# Mutating an antibody Fv against a Nocardia prevent-host-death protein

The target was a prevent-host-death family protein from Nocardia, or possibly one domain of it. Its site combined helical surface with strand residues and adjoining loops.

Target sequence: MHFEEFRAVGALDEEIAADLADVASRYGSYVTISCHGRTVHALVLPMCWDVLQIRAGDLVTVITERGHRPSNDEDRRALQDFVDSFHRLTTPRRAVALQ

Starting Fv: VH: EVQLVESGGSVVQPGRALRLSCAASGITLSEHNMYWVRQAPGKGLEWLGYISPSGSYRYYADSVKGRFTISRDNSKNTLYLQMNSLRIEDTAVYYCAKIVVYISKDDYEMDVWGQGTTVTVSS VL: QSVLTQPRSVSGSPGQSVTISCTGTSSYIGELVAVSWYQQHPGKAPKFMIYDVSNRASGVPDRFSGSKSGNTASLIISGLQAEDEADYYCSSFLFPYSIVFGGGTQLTVL

The predicted pose of the binder on its target:
């Protein structure tokens, strides 16, 4: 089991939720994301992303567990990819362009 | 009290159209994904599709795609199912529902199902 | 055919335990997620019993429980009573945008 807790840089929308679910789908790990006391399976995000009510600055927790390839550290890789994708996808386009 | 009430079910001939309504009370539909599910006589439950809170995103089961349209009027707290080109196999009880697909530690989110409205397609 | 397979029927005597299984077919991608269980008596709407595998809905007796192992979910009914005679459906999320129901299991209380 691996987890990361962080402050969101931006909100979700349907497109971001679908992209995050796609990231999770690449792994055999069980991936969950939590905010405001609600937890969603990452694969279900396209259907219910808005119940998390994620806004910039909110505390978000992502957990990965039960990866199918323990020797390949699948849970840790899934966590890193999902969290990195979360930050990339929720960063405002204008702010990224100015870097 | 949270309640969903379906209406508009009737007996119609194949090829006809019918619109079902789902009126909500005790729950604000604009805050939730809403679903349509049907059950043919003596058969199991079949998910038909869903609509997002704003109505901007709609998805349908292959069995009804292109023939059925889900819509909502949030100002009337009402969900609709427009059924076109009805077939005999569309004969069923039709339910509207709020279906919970997530975990809540601090909120008691519950499915809410209507009692159903019956559509019979026969010649 | 559903992508979720349930036994057509199960039976038990009052006071005994029964288990109803729900298994993803080869068409189901990955582990079952967001599994719910519904009870349906004849002529009635489905009643929400279990959500997210093992959580009982409000007002559901403790004798109803749920579990999951990999691609198979189970509804366990202990202390079987006459009113438990009904049809039972599982549901799961099917990536990316669908909910699927199992074919249903008829429980008979002998």
């Amino acid at each position: 089991m691996h987890f990361e807790e962080f402050r969101a840089v931006g909100a979700l929308d349907e497109e971001i939720a679908a992209d995050l679910a796609d990231v999770a789908s690449r792994y055999g790990s069980y991936v969950t994301i939590s905010c405001h006391g609600r937890t969603v399976h990452a694969l279900v995000l396209p259907m219910c992303w808005d119940v998390l009510q994620i806004r910039a600055g909110d505390l978000v927790t992502v957990i990965t567990e039960r990866g199918h390839r323990p020797s390949n550290d699948e849970d840790r890789r899934a966590l890193q990819d999902f969290v990195d994708s979360f930050h990339r996808l929720t960063t405002p386009r204008r702010a990224v362009a100015l870097q | 009290e949270v309640q969903l009430v379906e209406s508009g079910g009737s007996v119609v001939q194949p090829g006809r159209a019918l619109r079902l309504s789902c009126a909500a009370s005790g729950i604000t539909l604009s805050e939730h994904n809403m679903y349509w599910v049907r059950q043919a006589p003596g058969k199991g439950l079949e998910w038909l599709g869903y609509i997002s809170p704003s109505g901007s995103y709609r998805y349908y089961a292959d069995s009804v795609k292109g023939r059925f349209t889900i819509s909502r009027d949030n100002s009337k707290n009402t969900l609709y199912l427009q059924m076109n080109s009805l077939r005999i196999e569309d004969t069923a009880v039709y339910y509207c529902a709020k279906i919970v697909v997530y975990i809540s530690k601090d909120d008691y989110e519950m499915d809410v199902w209507g009692q159903g409205t019956t559509v019979t397609v026969s010649s | 055919q559903s992508v979720l397979t349930q036994p057509r029927s199960v039976s038990g005597s009052p006071g005994q335990s029964v288990t109803i299984s729900c298994t993803g077919t080869s068409s189901y991608i990955g582990e079952l997620v967001a599994v719910s269980w519904y009870q349906q008596h004849p002529g009635k709407a489905p009643k929400f019993m279990i959500y997210d595998v093992s959580n009982r809905a409000s007002g559901v007796p403790d004798r109803f429980s749920g579990s999951k192992s990999g691609n198979t979910a189970s509804l366990i009914i202990s202390g079987l009573q006459a009113e438990d005679e009904a049809d039972y459906y599982c549901s799961s999320f099917l990536f990316p945008y669908s909910i699927v129901f199992g074919g249903g299991t008829q429980l008979t209380v002998l």

Every structure and binding verdict here came from computation, none from measurement. H: and L: mark the antibody's heavy and light chains, each numbered sequentially, and unprefixed residues are the target's.

At the start, H:Y35, H:Y50, L:F93 and L:I99 surrounded M47, while H:N33 hydrogen-bonded to its backbone. CDR-H3 paired backbone to backbone with G37 and T39 and formed salt bridges with R38. Each round mutated the incumbent, the best design so far.

## Round 1

H:Y57→A + L:F93→D + L:F95→M was predicted to bind worse than the starting design. H:Y57 had rested against E14, L:F93 against L43, V44 and M47, and L:F95 against A21, D22, S25 and L43. The mutant could not be placed reliably. Burying a carboxylate among hydrophobic side chains was plausibly costly, though the other lost rings may have mattered too.

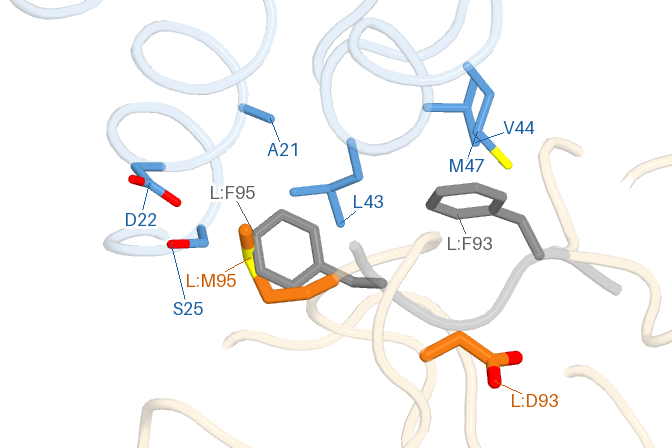
L:F95→M and L:F93→D near A21, D22, S25, L43, V44 and M47, with old side chains gray, new ones orange and target residues blue. Only one of the repeated predictions is pictured each time, with dashes for its possible hydrogen bonds; the discussion ignores those that don't recur across predictions.

## Round 2

H:Y57→T + H:Y102→N + L:I99→T was computed to be unfavorable. The original side chains had touched E14, the V40/V51 pair and M47, respectively. No dependable complex emerged, but the smaller, polar replacements would probably have covered the valines and methionine less well.

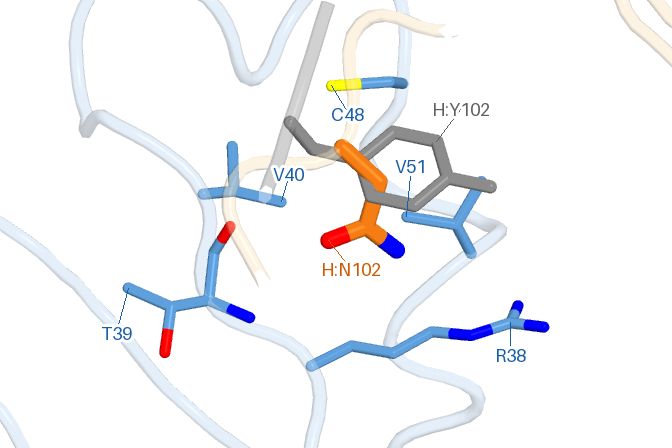
H:Y102→N, overlaid on the earlier pose, beside R38, V40, C48 and V51.

## Round 3

H:Y57→F + H:S104→D gave a poorer predicted binder. The first mutation removed only a hydroxyl from the ring against E14, and the second replaced a serine that grazed G37 and R38. An aspartate might have paired with that arginine, but the binding mode was uncertain, and the old contacts did not explain the decline.

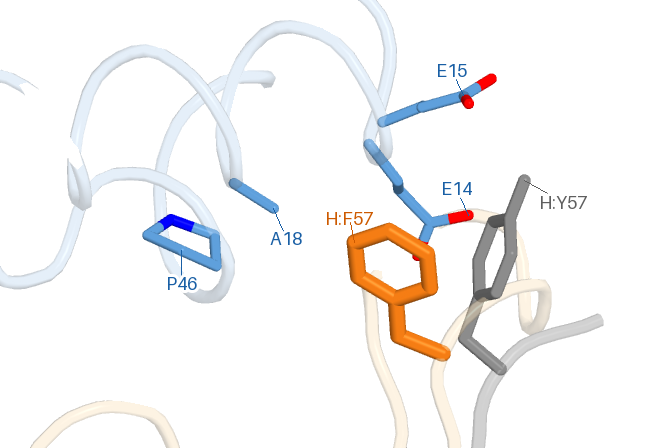
H:Y57→F with E14, E15, A18 and P46.

## Round 4

With H:V101→T + H:I103→S + L:Y97→F, the Fv was predicted to bind worse. H:V101 had contacted V44 and C48, H:I103 had shared a backbone hydrogen bond with T39, and L:Y97 had lain against P46. Without a trustworthy pose, any cause remained conjecture: threonine added polarity at a nonpolar contact, and serine may have loosened the extended backbone that isoleucine favors.

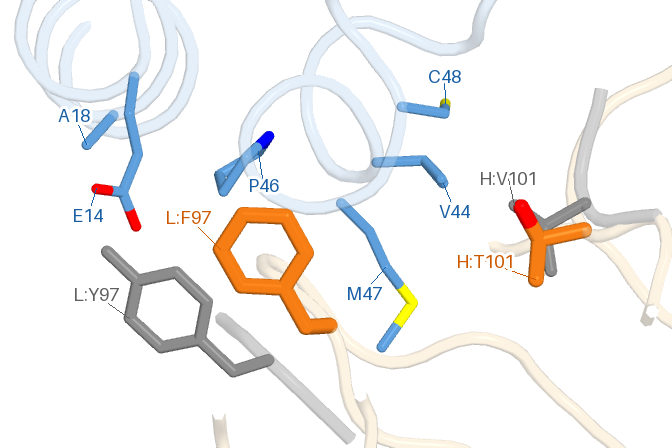
L:Y97→F and H:V101→T, superposed on the earlier pose, near V44, P46, M47 and C48.

## Round 5

L:D52→L + L:S98→M came out as unfavorable in the computation. L:D52 had hydrogen-bonded to H41, which a leucine side chain cannot do, while L:S98 had only brushed M47. The new geometry was unresolved, so the lost bond and the added bulk were both possible causes.

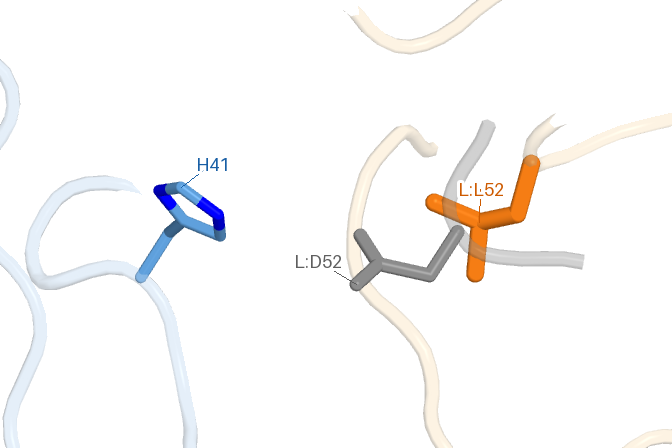
L:D52→L next to H41.

## Round 6

H:N33→F + H:S104→Y + L:P96→Y was a poorer predicted binder. Phenylalanine removed the amide that had bonded to the M47 backbone. The tyrosines replaced small residues that skimmed the target, H:S104 at G37 and R38 and L:P96 at P46. The rings may have lacked room, although no reliable model was available to show it.

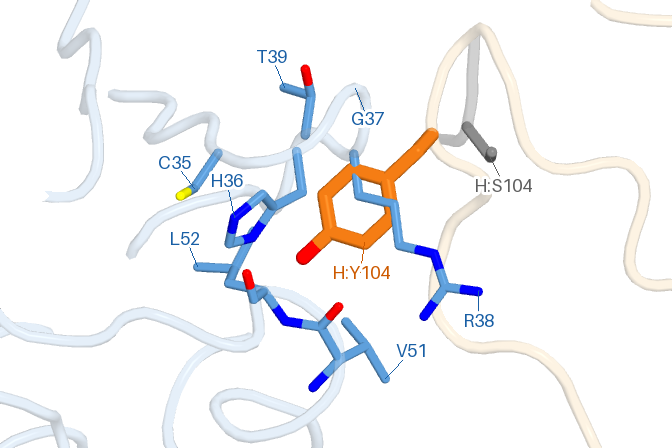
H:S104→Y, laid over the earlier pose, among H36, G37, R38 and V51.

## Round 7

H:N33→K + H:Y59→D + L:E31→Y was predicted to bind worse, leaving the starting design as incumbent. H:N33 had hydrogen-bonded to the M47 backbone and H:Y59 to E14, whereas L:E31 had scarcely reached Y30, R66 and H68. The mutant's placement was doubtful. It may have sacrificed both bonds, and the aspartate could have repelled E14.

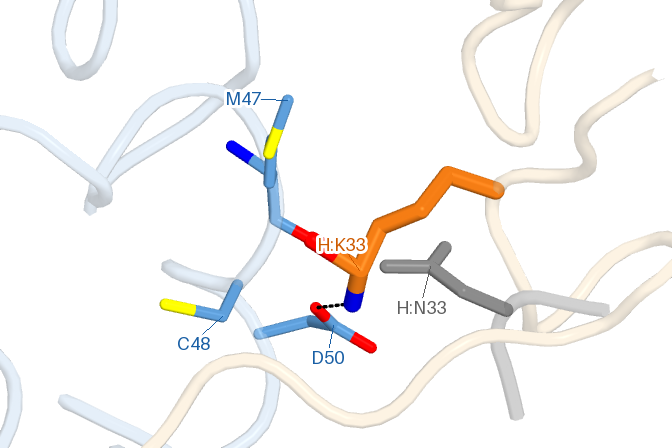
H:N33→K beside M47, C48 and D50.

## Round 8

H:Y57→K + L:G30→R + L:F93→Y was predicted to bind far better and became the incumbent. L:Y93 kept the ring's packing against L43, V44 and M47 and added a hydrogen bond to the L43 backbone. H:K57 lay against E14 as the tyrosine had, with no salt bridge evident, and L:R30, like the glycine, made no persistent contact.

Elsewhere, L:V33 gained contact with L43, L:P96 settled against P46, and L:D52 switched its hydrogen bond from H41 to Y30. The new hydroxyl offered the clearest explanation, anchoring a ring that already fitted, but its effect could not be separated from that of the added positive charges.

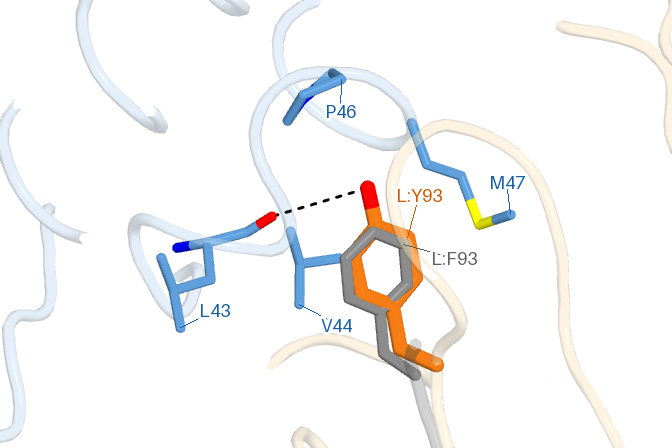
L:F93→Y against L43, V44, P46 and M47.

## Round 9

H:Y102→K + L:P96→M was computed to be strongly unfavorable relative to the new incumbent. H:Y102 had covered R38, V40 and V51, and L:P96 had met P46. The variant had no credible pose. Lysine presumably suited neither the valines nor the positive R38, and losing proline may have made CDR-L3 more flexible.

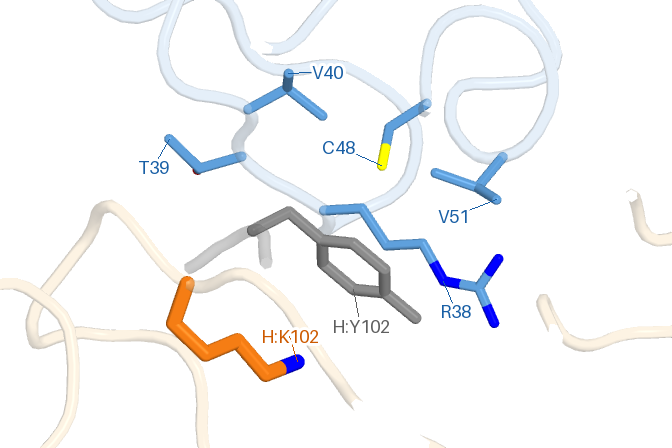
H:Y102→K, placed on the earlier pose, near R38, V40, C48 and V51.

## Round 10

L:E31→R + L:F95→Y yielded a better predicted binder, and both mutations were carried forward. L:E31 had held no stable contact in the incumbent, but arginine hydrogen-bonded to the backbones of S25 and Y27 and lay against G28 and Y30. Its long side chain and guanidinium donors were well suited to exposed carbonyls.

L:F95 had by then shifted to P46, whereas L:Y95 sat against A21, S25 and L43. L:V33 picked up Y30, L:D52 returned from Y30 to H41, and L:I99 lost M47. Either mutation, or both, could have supplied the gain.

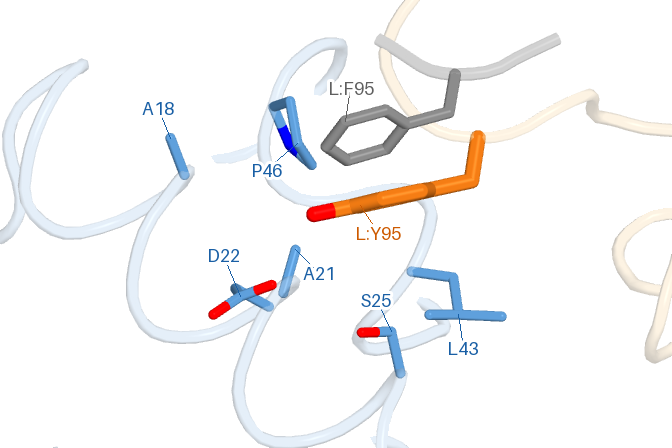
L:F95→Y with A21, D22, S25, L43 and P46.

## Round 11

H:I103→K + L:R31→Y was predicted to bind worse and was dropped. H:K103 lost the backbone pairing with T39 and only grazed R38 and V51. L:Y31 still touched Y30 but lacked the bonds to S25 and Y27. Although H:Y102 gained C48, H:K105 no longer rested on G37, L:V33 left Y30, and the L:D52 bond to H41 disappeared. Both chains appeared to have lost anchors.

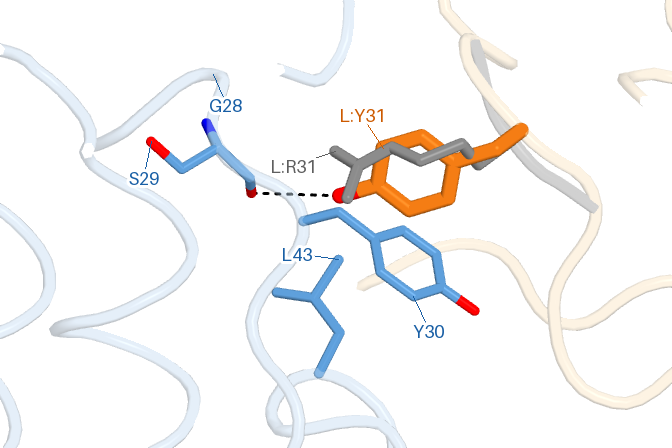
L:R31→Y near G28, S29, Y30 and L43, with the old binder superposed on the new pose.

## Round 12

H:K57→Q + H:Y102→F + L:P96→V made a far poorer predicted binder. It removed a positive charge beside E14, the hydroxyl from the ring on R38, V40 and V51, and the proline against P46. No convincing complex was obtained, and the old contacts did not reveal why such modest changes cost so much. Proline loss, shared with round 9, was one suspect, but H:Y102 changed both times too.

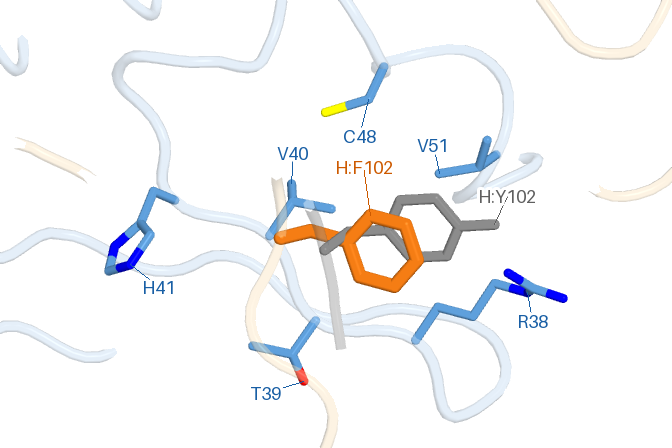
H:Y102→F among R38, V40, H41, C48 and V51.

## Round 13

The combination H:Y102→H + H:I103→A + L:R31→H was computed to be unfavorable. H:H102 kept V51 but traded R38 and V40 for C48. H:A103 made only glancing contact with T39 and V40, and the backbone bonds from CDR-H3 to both T39 and G37 vanished.

L:H31 touched G28, Y30 and G67 and bonded to the backbone of S29 instead of S25 and Y27, while L:V33 lost Y30. H:N33, H:V101 and L:Y97 gained packing around M47, apparently too little to compensate.

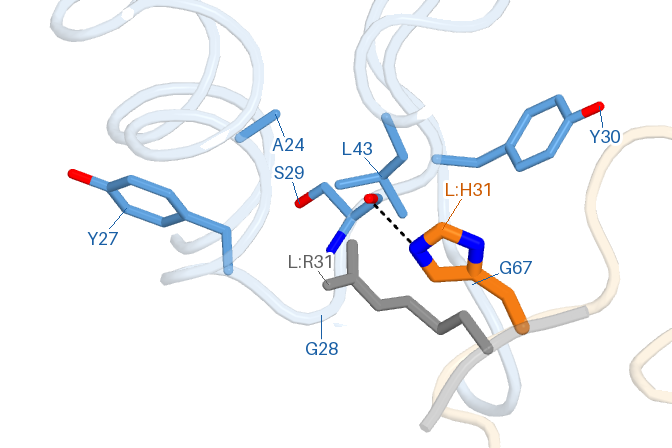
L:R31→H with Y27, G28, S29, Y30 and G67.

## Round 14

L:R31→D + L:P96→W + L:Y97→K was predicted to bind far worse. An aspartate side chain could not donate arginine's hydrogen bonds to S25 and Y27, and both residues that had rested on P46 were replaced, one by a bulky ring and one by a charge. Disruption at both sites seemed likely, though the pose was too uncertain to interpret.

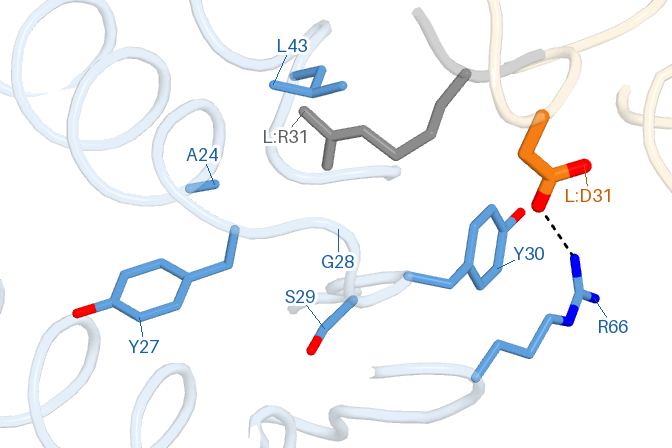
L:R31→D near Y27, G28, S29, Y30 and R66.

## Round 15

H:S104→D + L:Y95→S + L:Y97→R was a much poorer predicted binder, and the incumbent stood. H:D104, replacing a marginal contact, formed a salt bridge with R38, and L:R97 formed one with E14 while retaining P46. L:I99 also regained M47.

However, L:S95 gave up A21, S25 and L43 and merely brushed V44. L:Y93 lost both its packing and its hydrogen bond at L43, and H:V101 left V44. The salt bridges seemed unable to repay this loss of central packing.

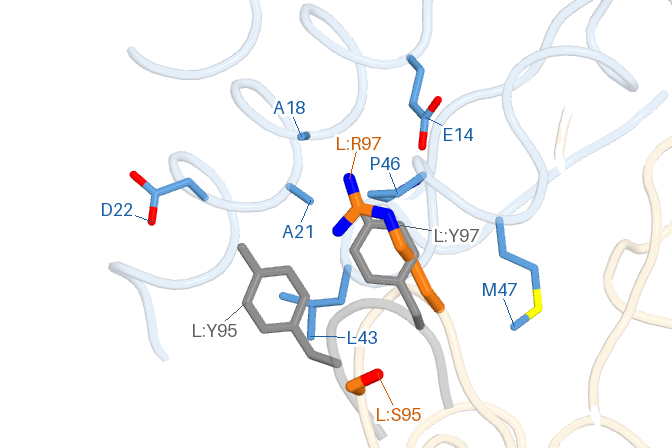
L:Y97→R and L:Y95→S with E14, A21, D22, L43 and P46.

## What the target favored

The best design came from round 10 and carried H:Y57→K + L:G30→R + L:E31→R + L:F93→Y + L:F95→Y. It was predicted to bind far better than the start, with moderate confidence in the modelled interface.

Final Fv: VH: EVQLVESGGSVVQPGRALRLSCAASGITLSEHNMYWVRQAPGKGLEWLGYISPSGSKRYYADSVKGRFTISRDNSKNTLYLQMNSLRIEDTAVYYCAKIVVYISKDDYEMDVWGQGTTVTVSS VL: QSVLTQPRSVSGSPGQSVTISCTGTSSYIRRLVAVSWYQQHPGKAPKFMIYDVSNRASGVPDRFSGSKSGNTASLIISGLQAEDEADYYCSSYLYPYSIVFGGGTQLTVL

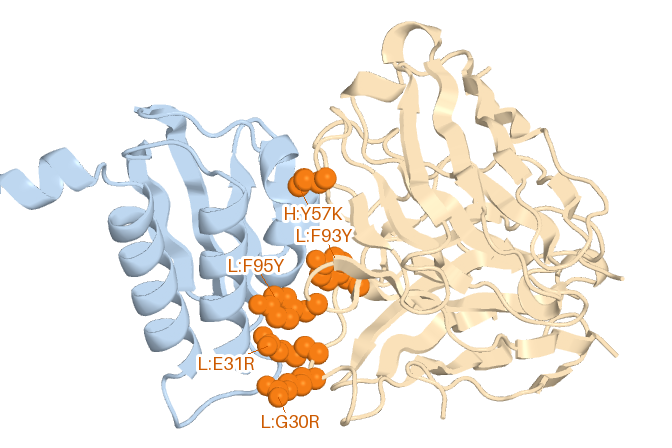
The whole final complex, with the target pale blue, the binder pale orange and side chains differing from the start as orange spheres.

The predictions favored aromatic cover over the helical surface: L:Y93 on L43, V44 and M47, L:Y95 on A21, S25 and L43, and H:Y35 and H:Y50 on M47. Around these, L:P96 and L:Y97 met P46, H:V101 met V44, and H:Y102 spanned R38, V40 and V51.

They also favored hydrogen bonds to the target's backbone, from the side chains of L:R31, L:Y93 and H:N33 and the main chain of H:I103 and H:K105. Polar partners completed the interface, with H:Y59 and H:K57 at E14, L:D52 at H41 and framework L:K68 at Y30.

Because mutations always came in groups, the lessons for single positions remained inferences. The predictions disfavored combinations that put small or charged residues in place of the central rings, replaced H:Y102 or L:P96, or broke the backbone pairing of CDR-H3. New salt bridges were not enough when packing around L43 and V44 was lost.